# Reshaping a nanobody against a DinB-like protein

The target is a DinB-like domain-containing protein from Bacillales.

Target sequence: MLQRPNQSEYPEYYVPYLSLVQEGNLLQILEENLTEIEELFKGISEEDGQFRYAPNKWSIKEVLCHMADTERVMAYRLLRIGRGDQTPLAGFNEGHFVEGSQASQLPIQNILDDFVAVRKASITLIQNMPNEAWTNIGQANQKETTARAFAYIIAGHAMHHMKPLNERYFVNLK

Starting nanobody, numbered sequentially along its chain: EVQLVESGGGLVQAGGSLRLSCVASGIDIDDDLMAWYRQPPGNERDWVATILYDLAHYADSVKGRFTVSRDNAKNTLYLQMNSLEPEDTATYYCWDDDNNIWGQGTLVTVSS

The predicted pose of the binder on its target:
Amino acid sequence: MLQRPNQSEYPEYYVPYLSLVQEGNLLQILEENLTEIEELFKGISEEDGQFRYAPNKWSIKEVLCHMADTERVMAYRLLRIGRGDQTPLAGFNEGHFVEGSQASQLPIQNILDDFVAVRKASITLIQNMPNEAWTNIGQANQKETTARAFAYIIAGHAMHHMKPLNERYFVNLK
Amino acid sequence: EVQLVESGGGLVQAGGSLRLSCVASGIDIDDDLMAWYRQPPGNERDWVATILYDLAHYADSVKGRFTVSRDNAKNTLYLQMNSLEPEDTATYYCWDDDNNIWGQGTLVTVSS
Repeated sequence: MLQRPNQSEYPEYYVPYLSLVQEGNLLQILEENLTEIEELFKGISEEDGQFRYAPNKWSIKEVLCHMADTERVMAYRLLRIGRGDQTPLAGFNEGHFVEGSQASQLPIQNILDDFVAVRKASITLIQNMPNEAWTNIGQANQKETTARAFAYIIAGHAMHHMKPLNERYFVNLK
Repeated sequence: EVQLVESGGGLVQAGGSLRLSCVASGIDIDDDLMAWYRQPPGNERDWVATILYDLAHYADSVKGRFTVSRDNAKNTLYLQMNSLEPEDTATYYCWDDDNNIWGQGTLVTVSS
């Protein structure tokens, strides 16, 4: 059954992400967050997409690429664990992914289109997951985690990035 | 150049206290998910505490004895360790999740 996971269902380092997910229907939360991201990025210029609020912080383009990449990885884990796959799943290096994306060279609209496609795929995966699959246990980054924990981590990771996007990035655009 | 530099480790008697610092340079940590880990001699690195905004979370083994905090004006993460036990002996590492960066570590030795 898709509901908030018990704390035993995920490693302690995900607790902050889970704490950012408000009570309510997870699919509705994900859909509303997608709308918020689309509204926030609407009409953004290429110049603003390159903005960094501090030295060595990611640009707006890099943040959005990172959000899409991370969601793909978490949805991949959700998929494999939800299907009962016991294969240990690898971790990943977020910084190397951002460097490899060359996000500064991509049109901001392409990055946004990619995020939209990723979120929609996550939503349909969650919609179609069998109820009994949600408590399946898998191993990711050498730690045991349930399928429904990854569904919630997708939401929590996005919420984590929404705060600096609103409060540090977009508030400082000219 | 982005780096995290821990300090404040050392020798302390059981029941004592230490405060560890992690100073960030080249980045601003004030909205990042930050964590403390420790690696006891001959063992794997264990999670100790995590902080995101004002929300702090702790491993059961340190809950009530350790406090994580940060001072955004000083770009510094802290770990206050009280009522130290010999089992707390480890190298303590600072970690920034958003940038995927580890510090070099600082050794804490708690004598019986």

All structures here are predicted, and every effect on binding is a model's judgment of the interface rather than a measurement.

## 1. D32→S

In the nanobody's first binding loop, CDR1, D32 forms a salt bridge with target K57. With a small, neutral serine there, the variant scores about level with the starting design, which remains the reference.

S32 has no steady partner, and the neighboring contacts shuffle: binder D30 now pairs with target K57, while binder D31 trades its salt bridge to target R168 for a hydrogen bond to target Y53. This acidic loop may have enough spare charge to cover the loss.

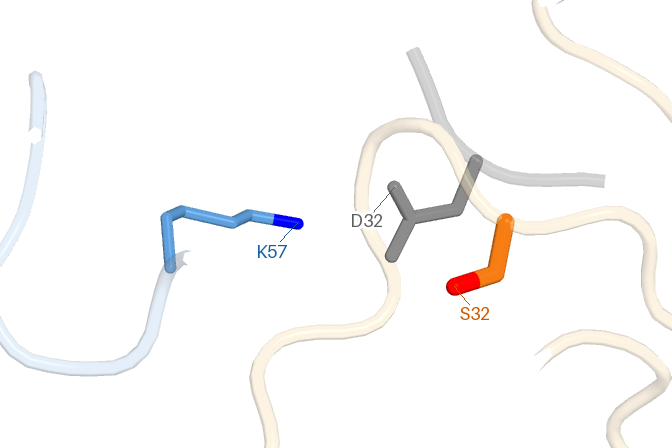
D32→S beside target K57, with the old side chain in gray, the new one in orange and target residues in blue. Only one of the repeated predictions is pictured each time, with dashes for its possible hydrogen bonds; the text follows the consensus of the predictions, so the two can differ.

## 2. D30→N + L33→I

Also in CDR1, D30 makes a salt bridge with target R168, and L33 rests against target P16 and Y17. The pair of substitutions is predicted to improve binding, and this variant becomes the reference.

N30 only grazes R168, while I33 keeps leucine's contacts and adds target H160. In CDR3, D97 is no longer close to the like-charged target E94, though N100 loses a hydrogen bond to target N93. Isoleucine branches nearer the backbone and may fit this patch better, but this variant alone cannot divide the credit.

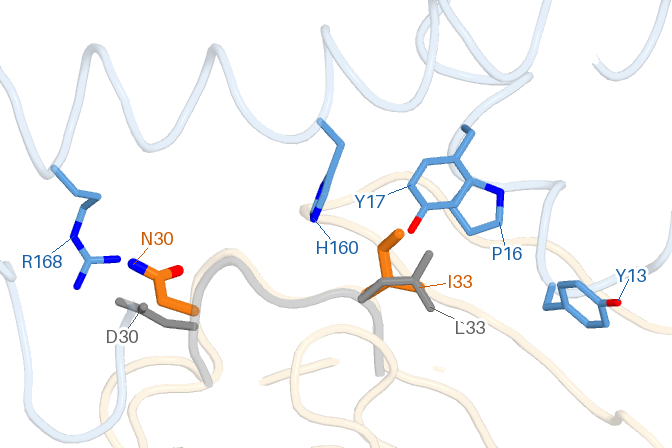
D30→N and L33→I with target Y13, P16, Y17, H160 and R168.

## 3. Y53→V + L55→F

The binder's own Y53, in CDR2, lies against target K163, and nearby L55 brushes target S19 and L20. The calculation strongly disfavors replacing them with valine and phenylalanine.

No reliable binding pose emerges, so there are no new contacts to read. Valine may be too short to reach the lysine, or phenylalanine too bulky for its spot.

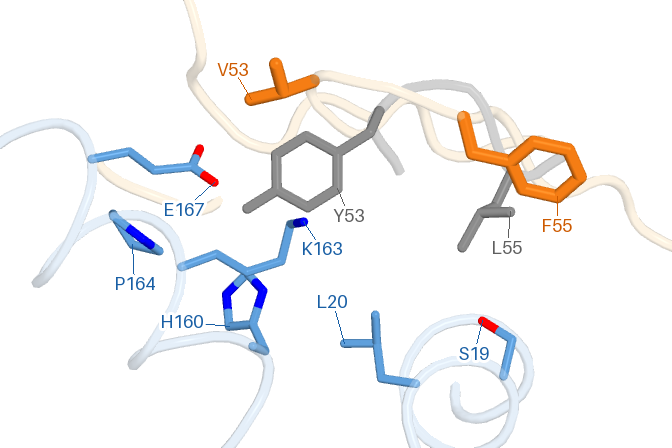
Y53→V and L55→F near target S19, L20, H160 and K163.

## 4. T50→V + Y53→G

CDR2's T50 sits on target P16. Here its hydroxyl becomes a methyl, while binder Y53 gives up the side chain that meets target K163. The variant scores below the reference.

V50 still touches P16, but G53 makes no lasting contact. Lost tyrosine packing is a plausible cause, although a cost from valine cannot be excluded.

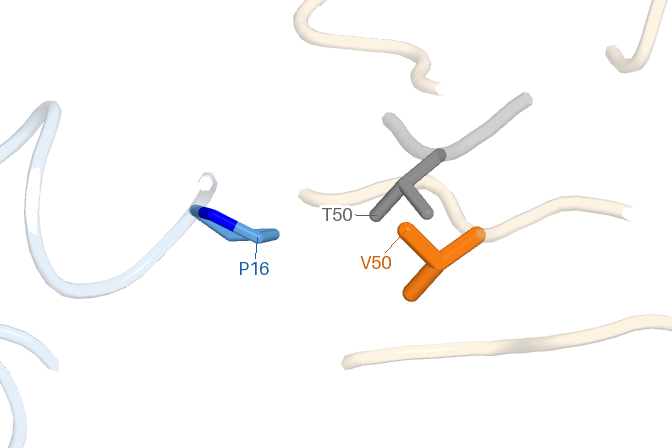
T50→V next to target P16.

## 5. N99→G

N99, in CDR3, makes only glancing contact with target N56 and K57. Glycine in its place underperforms in silico.

The model cannot place this variant on the target with confidence, which such faint contacts hardly explain. Glycine allows many more backbone conformations, so it may loosen the loop.

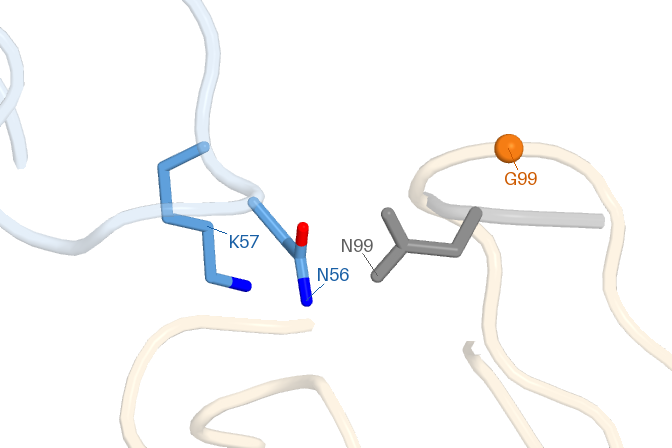
N99→G with target N56 and K57.

## 6. D31→E

Binder D31 nestles against target P164 and R168, forming a salt bridge with the arginine. Glutamate, with the same charge and one more carbon, is predicted to impair binding.

E31 keeps the salt bridge but leaves P164 and approaches the negative target E167. Binder D97 is also back near target E94. The longer reach seems to exchange useful packing for repulsion.

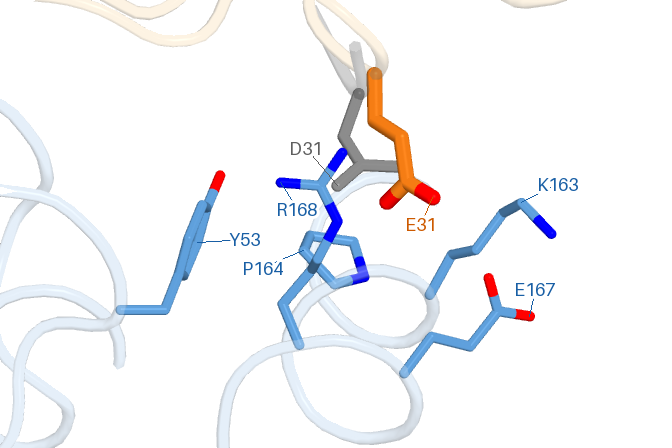
D31→E among target Y53, P164, E167 and R168.

## 7. L52→V + Y53→L

In CDR2, L52 covers target P16 and L20, while Y53 leans on target K163. Shrinking both to smaller hydrophobic residues puts the variant far below the reference.

Its pose is too uncertain to interpret. Hydrophobic character alone may be insufficient here without the size to meet the target's helices, but neither substitution can be blamed individually.

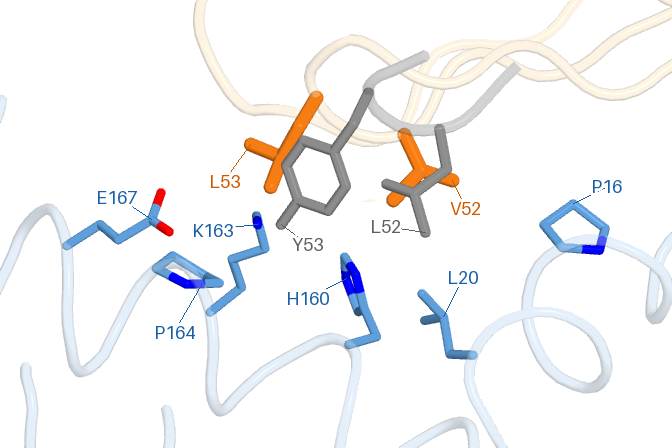
L52→V and Y53→L with target P16, L20, H160 and K163.

## 8. D97→E

CDR3's D97 hydrogen-bonds to target Y17. Lengthening it to glutamate is strongly favored by the calculation, and the new reference carries N30, I33 and E97.

E97 gives up that hydrogen bond and settles against target Y13. Other contacts appear across the interface: binder D31 hydrogen-bonds to target Y53, framework Y37 hydrogen-bonds to target E12, and binder L52 reaches target H160. The extra carbon probably offers more surface to the Y13 ring and may let the whole nanobody seat differently.

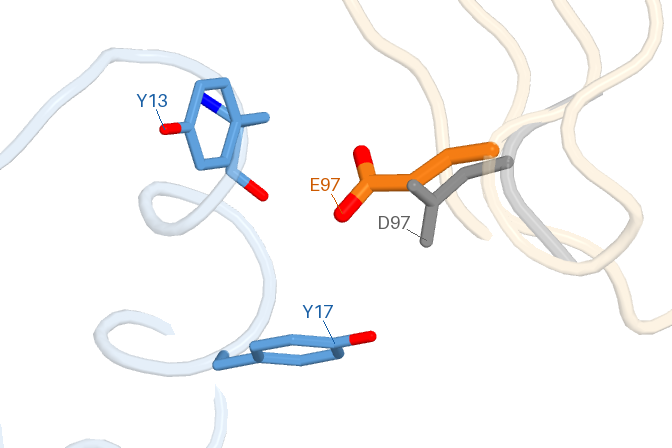
D97→E between target Y13 and Y17.

## 9. Y53→D + H57→V

Binder Y53 contacts target K163, and H57, further along CDR2, contacts target V15. With aspartate and valine in these positions, the design underperforms the reference in silico.

D53 forms a salt bridge with K163, and V57 stays on V15. Binder L52 shifts from target H160 to P16, and binder W95 loses target Y13. The new charge pair apparently fails to offset the other changes, perhaps because surface salt bridges must compete with water.

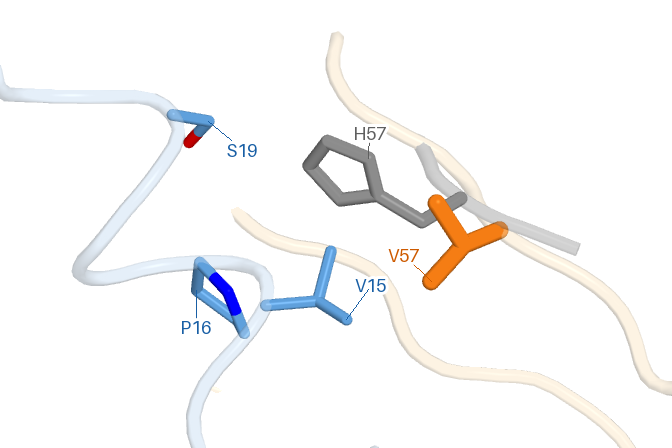
H57→V with target V15, P16 and S19.

## 10. N99→G

In the current reference, binder N99 has no steady contact with the target. Glycine on this background is predicted to impair binding severely.

Again the model finds no dependable pose. With no direct contact to lose, the likelier explanation is that asparagine helps maintain the shape of CDR3, which presents E97 and D98 to the target.

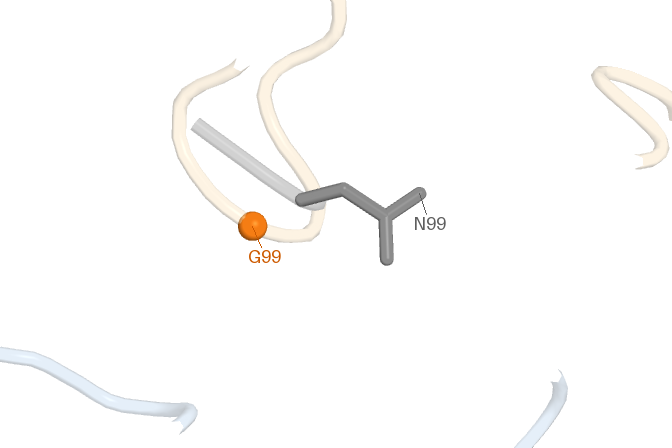
N99→G laid onto the reference pose, with no target residue close enough to draw.

## 11. L52→F

Binder L52 now lies against target L20 and H160. The calculation is essentially indifferent to phenylalanine here, so the reference keeps leucine.

The larger ring retains those partners and adds target K163. Meanwhile, packing is lost between binder V2 and target N56, and between binder D98 and target H160. The gains and losses may simply cancel.

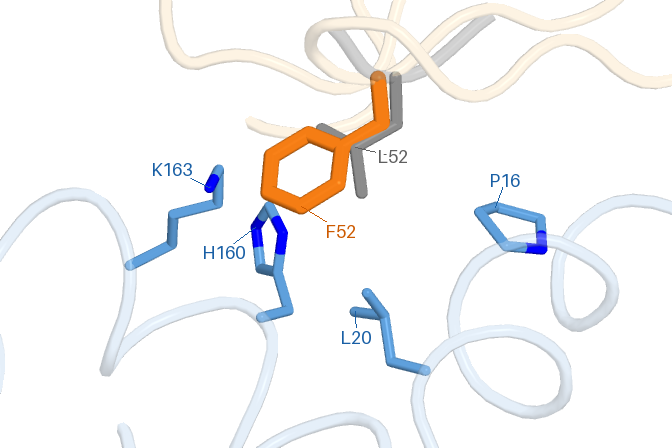
L52→F among target P16, L20, H160 and K163.

## 12. H57→V

Binder H57, which rests on target V15, now changes by itself. Valine scores below the reference.

V57 still meets V15, and binder L52 picks up target P16, so the contacts do not explain the drop. Histidine's longer, flat side chain may cover this surface better. The result also means that the decline in variant 9 need not come from D53.

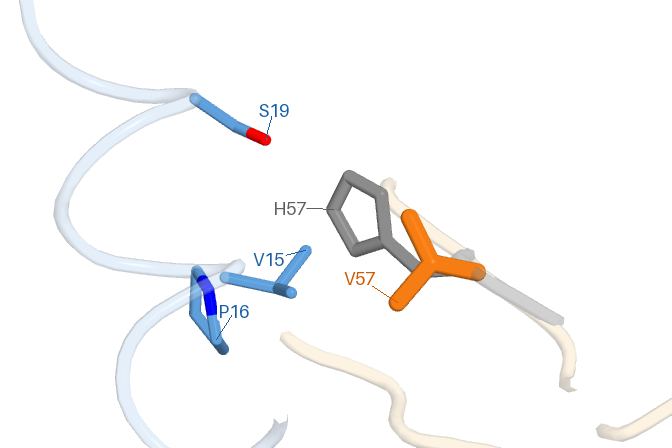
H57→V facing target V15, P16 and S19.

## 13. I33→L

Binder I33 touches target P16, Y17 and H160. Restoring the original leucine is heavily disfavored by the calculation.

L33 keeps P16 and Y17 but misses H160. Binder D31 loses its contacts with target Y53 and P164, and binder Y37 loses its hydrogen bond to target E12. New packing by binder I27 and L52 does not compensate. Since leucine and isoleucine are isomers, shape is the likely cause, and the result supports a role for I33 in variant 2.

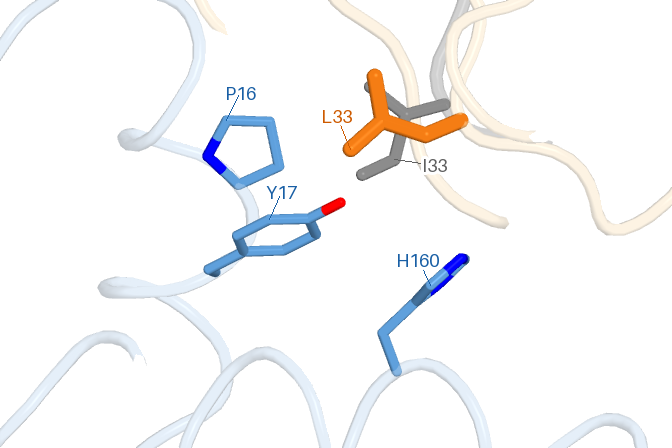
I33→L with target P16, Y17 and H160.

## 14. N30→D + H57→V

Binder N30 only skims target R168, while binder H57 sits against target V15. Returning to aspartate at 30 alongside valine at 57 brings a large predicted loss of binding.

D30 regains its salt bridge with R168, and V57 remains on V15. The drop exceeds that for H57→V alone, suggesting that aspartate adds a cost despite the bridge. One possibility is crowding of negative charge in a loop that already holds D28, D31 and D32.

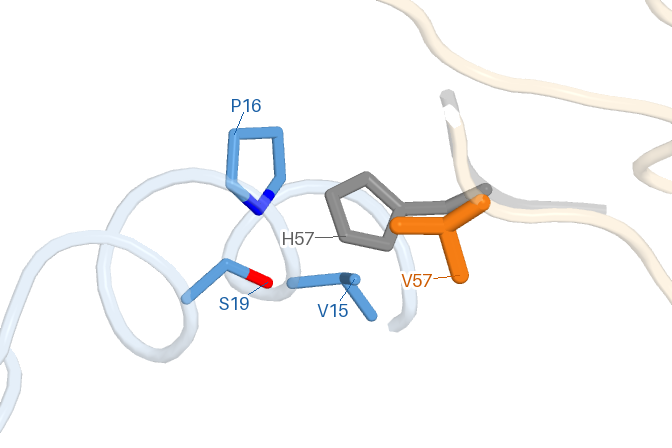
H57→V alongside target V15, P16 and S19.

## 15. N30→D + N99→G

Neither binder residue is closely engaged: N30 lightly touches target R168, and N99 has no regular partner. Changed together, they leave the variant scoring far below the reference.

D30 again pairs with R168, and G99 makes no steady contact. Binder E97 leaves target Y13 and lies near the like-charged target E94. Binder Y37 loses its hydrogen bond to target E12, and binder L52 loses target H160. This fits a disturbed CDR3, and since glycine alone is already very costly, aspartate's share is unclear.

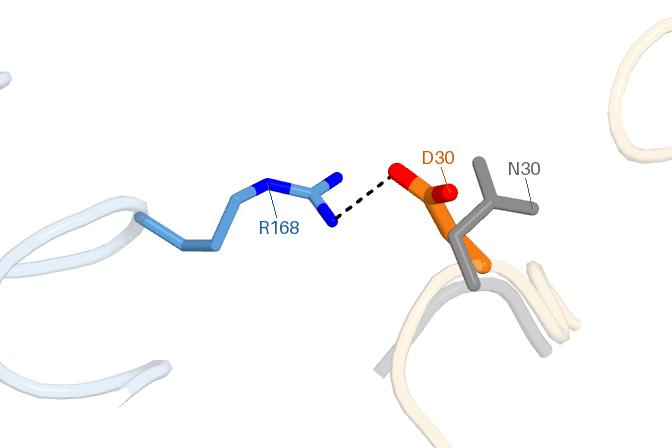
N30→D beside target R168.

## 16. I33→L + H57→V

Binder I33 spans target P16, Y17 and H160, and binder H57 meets target V15. This combination underperforms by a wide margin in silico.

L33 again falls short of H160, although V57 adds P16 and binder I27 gains target K57. Binder W95 and E97 both lose target Y13, and the hydrogen bond from binder Y37 to target E12 disappears. Each substitution is disfavored alone, and neither appears to rescue the other.

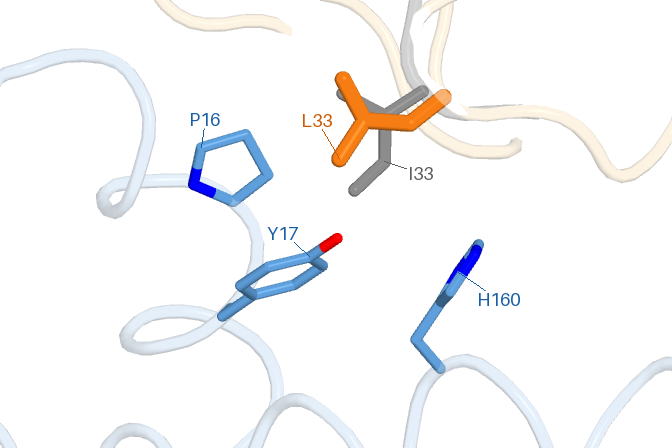
I33→L against target P16, Y17 and H160.

## What this target wants from a binder

The best design is variant 8, which carries D30→N + L33→I + D97→E. It scores far above the starting nanobody, and its interface is predicted with confidence.

Final sequence: EVQLVESGGGLVQAGGSLRLSCVASGIDINDDIMAWYRQPPGNERDWVATILYDLAHYADSVKGRFTVSRDNAKNTLYLQMNSLEPEDTATYYCWDEDNNIWGQGTLVTVSS

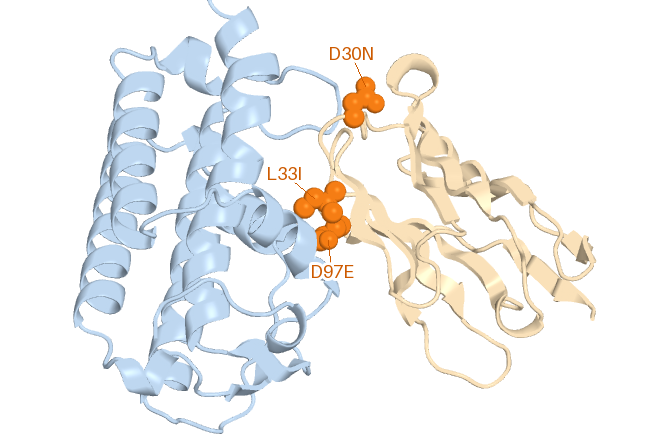
The final complex, with the target in pale blue, the binder in pale orange and the substituted side chains N30, I33 and E97 as orange spheres.

The predictions most clearly favor isoleucine at binder position 33, bridging target P16, Y17 and H160, and glutamate at 97, lying with binder W95 against target Y13. Around them, the modelled interface has binder D98 hydrogen-bonding to target H160, and framework Y37 and W47 meeting target E12.

In CDR2, the calculations favor keeping substantial side chains. Leucine and phenylalanine do about equally well at 52, against target L20 and H160, and histidine is preferred to valine at 57, against target V15. Tyrosine at 53, against target K163, is the cautious choice: every variant replacing it scores lower, though each also carries another substitution.

In CDR1, the predictions favor selectively placed negative charge. Binder D28 and D31 pair with target R168, and the shorter aspartate is preferred at 31, where glutamate approaches target E167. Binder D32 pairs with target K57, but serine is tolerated there in the starting design, and neutral asparagine appears preferable at 30.

The calculations argue against leucine at 33, valine at 57 and glycine at 99, even though N99 has no steady target contact. They also give no support to adding salt bridges for their own sake, since side-chain fit and loop shape seem to matter more on this surface.